Engineer: The target is a DUF3261 domain-containing protein from Idiomarina, possibly just one domain of it.

Its sequence is: MVMTILAGCQSLSGHSVQVPVADGSYQLQHSWPEKPVQLWQKVEWQKGQQQRTFMVSAVFDNERLLLVALSPLGYELFRSEITQANGLSFKGSEAFDDARLALQVWADLQMALWPLDFVNSNLDGMSLQTTQTKRELWHNGQLLWSAANDDASLQRVIQNKSMGYQLVITTLEYELLETDDSNTE

The starting minibinder is: NDYSDDFDERDYDLLQGPVRIENIRSYEQVERFLDMYEGPDIRYKVDMGRDDDGDLYAIIDVYVRKR

Backbone model:
Amino acid sequence: MVMTILAGCQSLSGHSVQVPVADGSYQLQHSWPEKPVQLWQKVEWQKGQQQRTFMVSAVFDNERLLLVALSPLGYELFRSEITQANGLSFKGSEAFDDARLALQVWADLQMALWPLDFVNSNLDGMSLQTTQTKRELWHNGQLLWSAANDDASLQRVIQNKSMGYQLVITTLEYELLETDDSNTE
Amino acid sequence: NDYSDDFDERDYDLLQGPVRIENIRSYEQVERFLDMYEGPDIRYKVDMGRDDDGDLYAIIDVYVRKR
Repeated sequence: MVMTILAGCQSLSGHSVQVPVADGSYQLQHSWPEKPVQLWQKVEWQKGQQQRTFMVSAVFDNERLLLVALSPLGYELFRSEITQANGLSFKGSEAFDDARLALQVWADLQMALWPLDFVNSNLDGMSLQTTQTKRELWHNGQLLWSAANDDASLQRVIQNKSMGYQLVITTLEYELLETDDSNTE
Repeated sequence: NDYSDDFDERDYDLLQGPVRIENIRSYEQVERFLDMYEGPDIRYKVDMGRDDDGDLYAIIDVYVRKR
């Protein structure tokens, strides 16, 4: 059963992209609320005995969110884009052809990276609890999701307990994108 | 192939969409996405087409009755 009854803060744009979480949902953001950024990350995914490594290139600004997942050798595995105007798009290689993957990836990234208040206003009936180094989502006494940061290594460990996987994300490059201060003579 | 029922959009809220799935290899990719949404109050629109490269795509919108 999809628990999206509410996203009460529905955008006036007429677009809705939501991810089921526990008995409710998380409404994906359409924009990045800070200075535009480009990220280059290594992601180590583990579910049970399965392990995979892939690279993520992401570009976020106030109009568009773009994510491209690549094999370690540089072959595109999938991509997804979110805009206010067009909602969510997804394109996957044969091995990654399930568009639901984009929902999971975007939710993990946004819950880990977006400002806490923005994330909590988009969660249905729940909120992230935070400690000095962690964000945690609890429901009915069970930990469902967590992200823990190690600032020294620029590494983040996400545990998605409801889906049964872990991500270890190492940020290899973080660039603030400035639009036009270089336009000087 | 569109997947649409007549319904009055004034009675429904957009639950999910638009979601564009590009480079579709089979309709199973659309069905798998729609498996997340079920119930007598759910309605779908699926618009299939080909892009300029000849690759198949789908645009999916999912609605739920307001009450």

Where do they meet?

Analyst: The site includes two target strands, S16 to P20 and N86 to G92, their neighbouring loops, and a helical patch at A99, R100 and L103. The binder pairs its backbone with those strands and lays a helix against the patch. All structures and outcomes here are computed, not measured.

Engineer: The first step mutates the binder with Q16S. Its glutamine rests on target V17 and hydrogen-bonds to the backbone of target Q18. What happens?

Analyst: Predicted binding is much stronger, and this becomes the working design. Serine keeps the hydrogen bond, binder V19 takes over against target V17, and binder Y37 bonds to the backbone of target Q18. Binder L14 loses target H15, and binder L15 its bond to target S16. The gain may come from this resettling of neighbours.

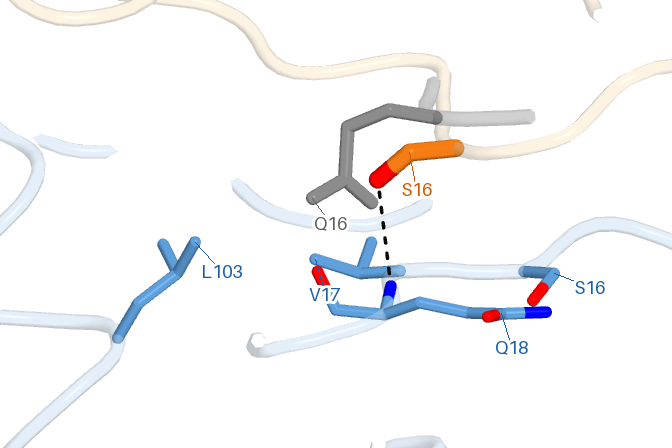
Q16S is shown near target S16, V17 and Q18, with the old side chain gray, the new one orange and target residues blue. Throughout, dashed lines are the polar contacts of just the one model drawn; a bond that most other predictions lack is treated as absent in the text.

Engineer: What about S16K, M36L and R50Y? The serine bonds to target Q18, the methionine lies against target P20, R100 and L103, and the arginine has no steady partner.

Analyst: The modelled interaction gets much weaker. No reliable bound arrangement emerges, so contacts cannot tell us which mutation is responsible.

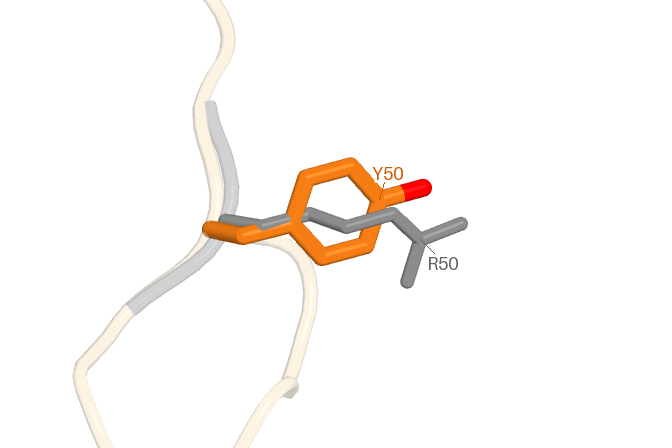
R50Y is overlaid on the working design's pose, with no target residue near enough to draw.

Engineer: Take L14Q, L15R and R25T. Binder L14 grazes target G14 and S16, and binder L15 touches target Q18. The arginine bonds to target G92's backbone and leans on target E94.

Analyst: That is a far poorer predicted binder, with no dependable placement. Threonine may be too short to reach the target loop, but both leucines change too.

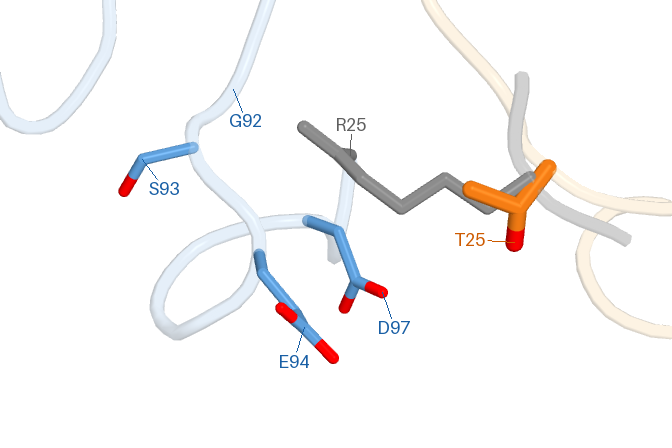
R25T is overlaid on the earlier pose beside target G92, S93 and E94.

Engineer: And P18V, V19F and Y37W? The proline touches target H15 and G87 and pairs backbones with target L88. The valine contacts target V17 and L88, and the tyrosine bonds to target Q18.

Analyst: Predicted binding is far weaker, and the pose is uncertain. Larger rings could crowd the interface, and removing proline loosens the backbone, but these effects cannot be separated.

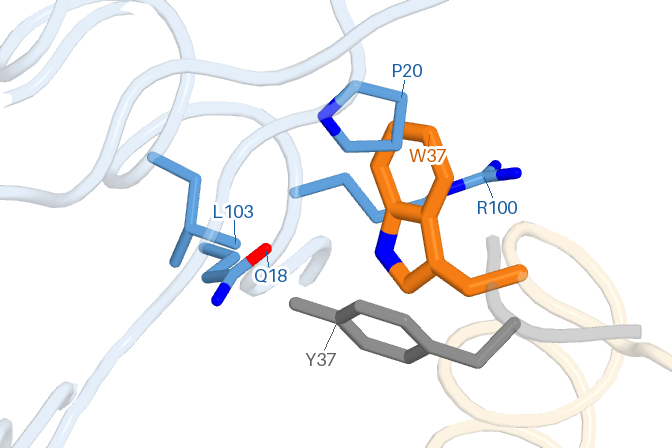
Y37W is superimposed on the earlier pose near target Q18, P20, R100 and L103.

Engineer: Next come V19M, R32K and F33L. The valine sits on target V17 and L88, the arginine forms a salt bridge with target D97 close to target R100, and the phenylalanine meets target L103.

Analyst: The modelled interaction gets weaker. Methionine keeps only target V17, lysine rests on target R100 without the salt bridge, and leucine merely skims the target helix. Together these losses probably outweigh a regained backbone bond from binder L15 to target S16.

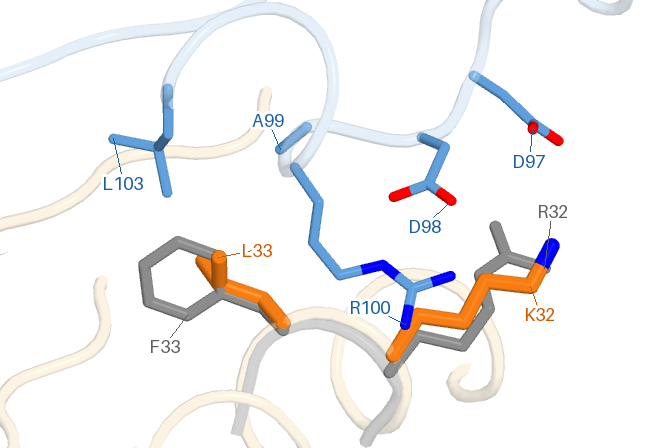
R32K and F33L are shown with target D97, A99, R100 and L103.

Engineer: How do L14D, L15I and E22R fare? The leucines lie by target G14, S16 and Q18, while the glutamate pairs backbones with target F90 and touches target K91.

Analyst: They give a much poorer predicted binder that cannot be placed with confidence. Arginine beside the positive target K91 could be repelled, though that mutation is not isolated.

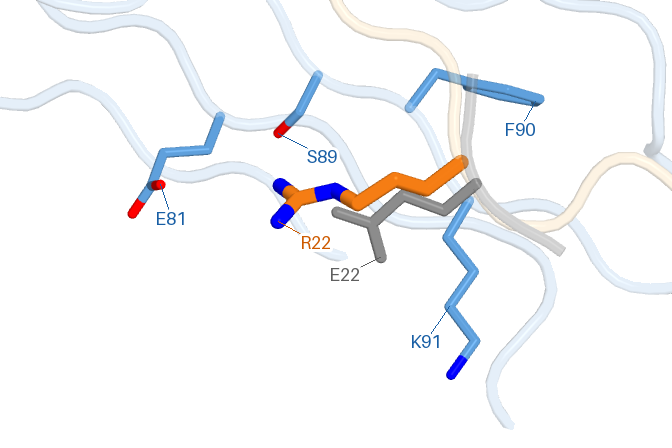
E22R is laid onto the earlier pose near target S89, F90 and K91.

Engineer: Consider L15Y, R20K and Y37L. The original leucine and tyrosine both contact target Q18. The arginine pairs backbones with target L88 and F90 and lies across target S89.

Analyst: Predicted binding is much weaker, with no trustworthy pose. Leucine lacks tyrosine's hydrogen-bonding hydroxyl, which is one possible cause.

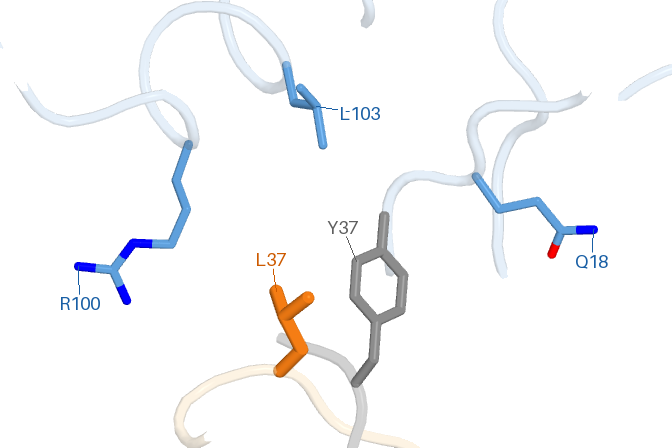
Y37L is overlaid on the earlier pose by target Q18, R100 and L103.

Engineer: What does N23D do alone? That loop asparagine touches target K91.

Analyst: Predicted binding is about the same, so the working design keeps asparagine. Aspartate still touches target K91 but forms no salt bridge, perhaps explaining why the opposite charge brings no benefit. Binder L14 settles onto target G14, while binder V19 leaves target V17.

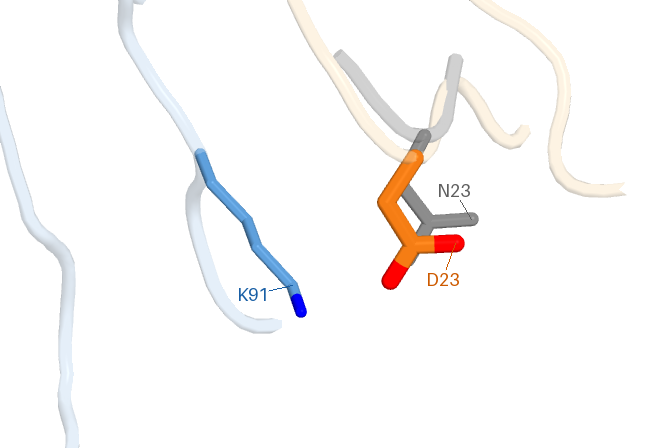
N23D is shown beside target K91.

Engineer: Now L15K, P18S and E22R. The leucine touches target Q18, and the proline and glutamate pair backbones with target L88 and F90, respectively.

Analyst: The modelled interaction gets far weaker, and its geometry is unresolved. A looser loop or repulsion from target K91 might contribute.

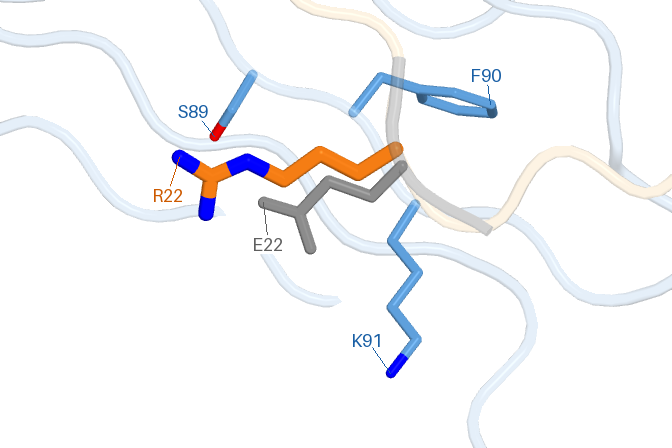
E22R is superimposed on the earlier pose alongside target S89, F90 and K91.

Engineer: What of L15A, S16F and Q29K? The leucine and serine contact target Q18, and the glutamine rests on target D97, bonding to its backbone.

Analyst: This variant is a far poorer predicted binder. It has no credible pose to explain why, but a positive charge near target D97 does not rescue the combination.

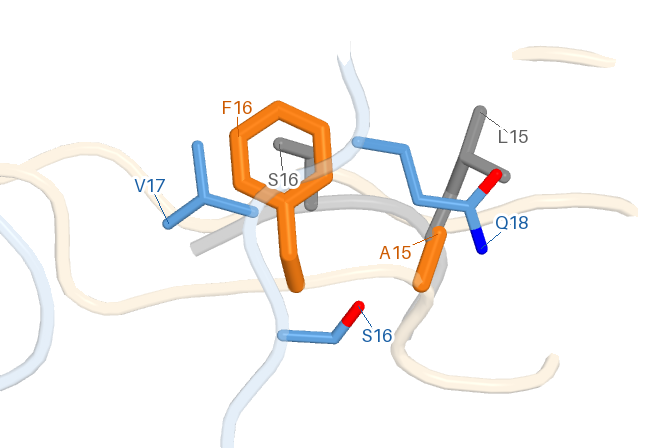
S16F and L15A are overlaid on the earlier pose near target S16, V17 and Q18.

Engineer: Another step combines R20K, R25I and Q29E. The old residues bond to the target backbone, the first at L88 and F90, the second at G92 and the third at D97.

Analyst: Predicted binding is much weaker, and the binder's position is unclear. Glutamate cannot donate glutamine's hydrogen bond and may repel target D97, although either lost arginine could also matter.

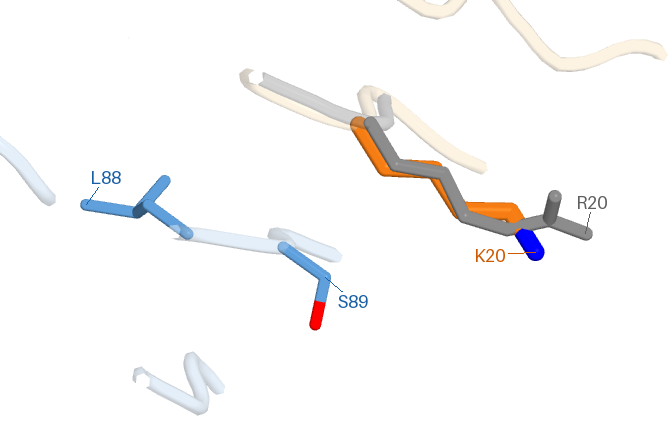
R20K is shown with target L88 and S89.

Engineer: And F33S by itself? The ring sits against target L103.

Analyst: The modelled interaction gets much weaker. Serine only brushes target A99 and R100, and binder V19 loses target L88, though binder S16 gains packing against target Q18. The ring likely fills a hydrophobic space that a small polar group cannot.

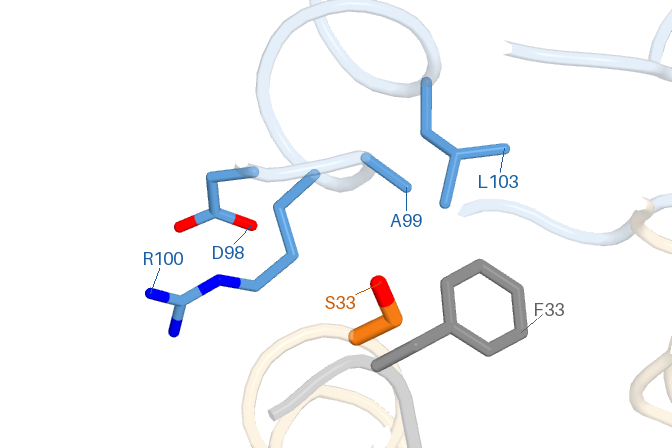
F33S is shown facing target A99, R100 and L103.

Engineer: How about Y37Q, replacing the tyrosine that bonds to target Q18's backbone?

Analyst: It is a much poorer predicted binder, without a settled pose. Glutamine can also donate a hydrogen bond, so the ring's reach, rigidity or packing probably matters.

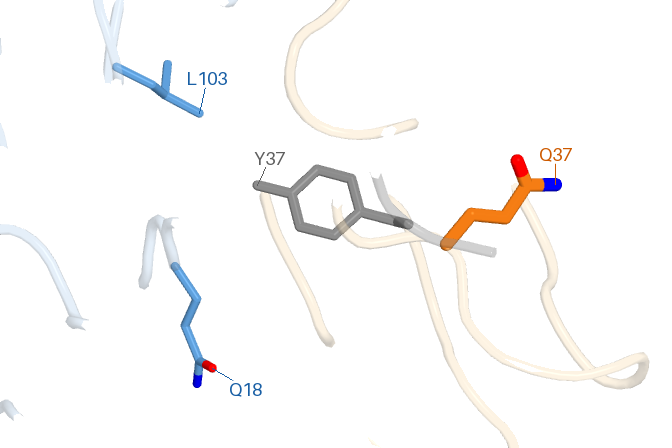
Y37Q is laid onto the earlier pose near target Q18 and L103.

Engineer: Next are S4T, M36L and L56R. Of the old residues, only the methionine has steady contacts, with target P20, R100 and L103.

Analyst: Predicted binding is stronger, and all three join the working design. Binder L36 keeps target P20 and R100 but lets go of target L103, and binder Y37 now also rests on target P20. Binder T4 and R56 have no lasting contact. Leucine may seat the helix better, though the credit belongs to the set. This also suggests M36L alone does not explain its earlier combination's result.

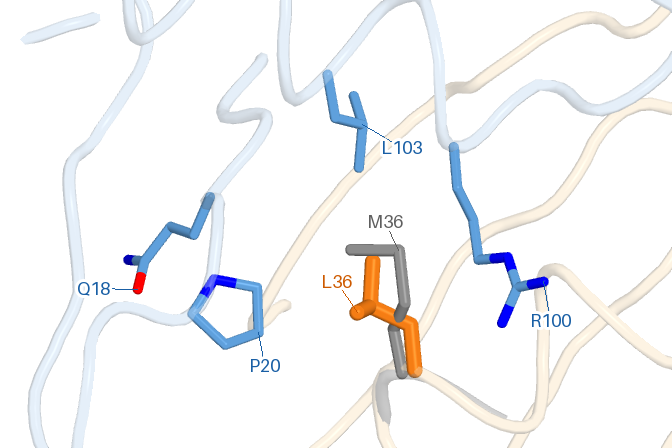
M36L is shown among target Q18, P20, R100 and L103.

Engineer: From there, what do S16L, R20W and R25L do? The serine bonds to target Q18, binder R20 runs along target L88 to F90, and binder R25 meets target G92 to E94.

Analyst: The modelled interaction gets far weaker, leaving no reliable placement. Hydrophobic replacements may suit this largely polar edge badly, but no single mutation can be blamed.

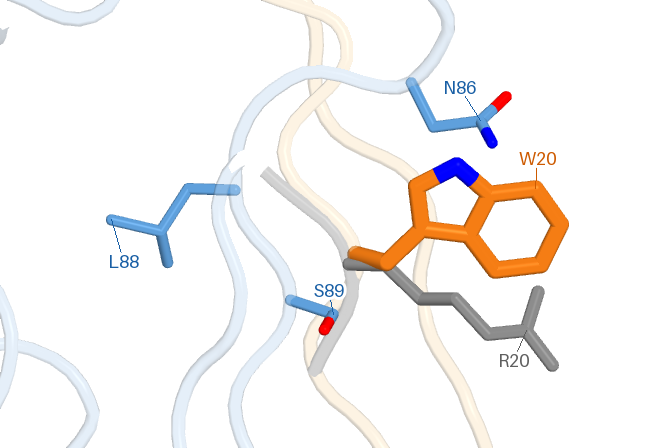
R20W is overlaid on the earlier pose beside target N86, L88 and S89.

Engineer: What about S16F alone? The serine both touches and bonds to target Q18.

Analyst: Predicted binding is essentially unchanged, and serine stays. Phenylalanine lies on target H15, S16 and V17, and binder G17 shifts its backbone bond from target S16 to target H15. Binder P18 loses target H15, and binder V19 loses target V17. The new packing seems to offset the losses, so this position need not be small.

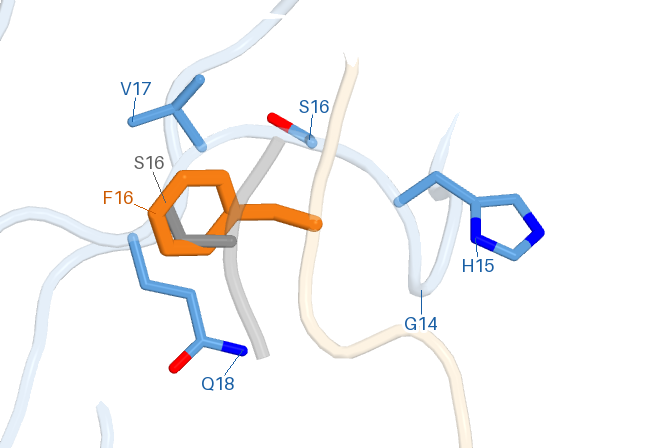
S16F is shown against target H15, S16, V17 and Q18.

Engineer: And P18Y? The proline nestles against target H15 and G87 and pairs backbones with target L88.

Analyst: That makes a far poorer predicted binder. Tyrosine touches target H15 and N86, but the backbone bond disappears. Binder V19 loses target L88, and binder R25 its bond to target G92. Binder L14 and R32 gain contacts with target G14 and R100, respectively, without compensating. Proline probably shapes the loop for strand pairing.

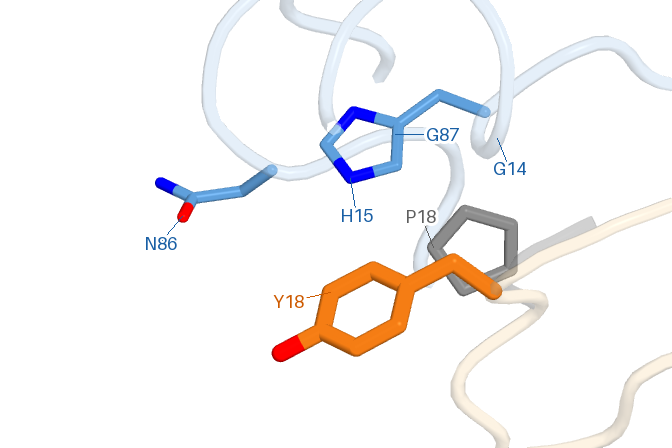
P18Y is shown near target H15, N86 and G87.

Engineer: Take G17P, R25H and Q29V. The glycine pairs backbones with target S16, while the arginine and glutamine bond to target G92 and D97.

Analyst: Predicted binding is far weaker, with the pose in doubt. Proline has no backbone NH, histidine is shorter than arginine, and valine's side chain cannot hydrogen-bond, so each could plausibly break a link.

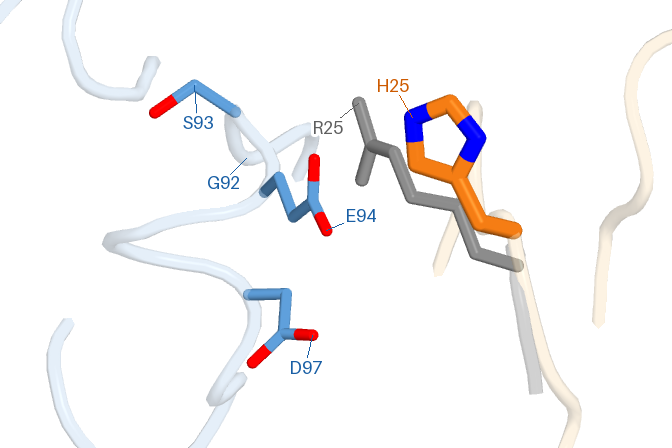
R25H is superimposed on the earlier pose by target G92, S93 and E94.

Engineer: Which design is best overall?

Analyst: The one carrying S4T, Q16S, M36L and L56R, whose predicted binding is much stronger than the starting design's.

Its sequence is: NDYTDDFDERDYDLLSGPVRIENIRSYEQVERFLDLYEGPDIRYKVDMGRDDDGDRYAIIDVYVRKR

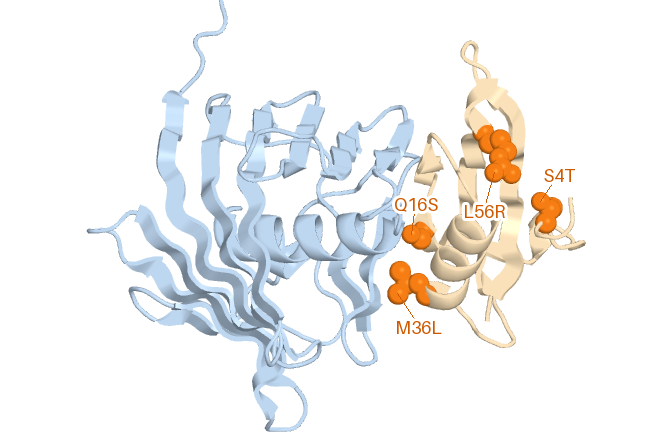
The final complex has the target in pale blue and the binder in pale orange, with side chains that differ from the start as orange spheres.

Engineer: What does this target want from a binder?

Analyst: The predictions favor backbone pairing from binder G17, P18, R20 and E22 to target S16, L88 and F90, with hydrophobic packing alongside. Single mutations give the clearest support for binder P18 in the loop, F33 against the target helix and Y37 reaching target Q18. At binder position 16, serine is preferred to glutamine, and phenylalanine does about as well as serine.

Less directly, they favor binder V19 and L36 for packing, and long hydrogen-bond donors at binder R25, Q29 and R32, facing target G92 and D97. They argue against tyrosine in place of the proline, against trading either helix ring for a smaller polar side chain and, more tentatively, against a positive charge beside target K91.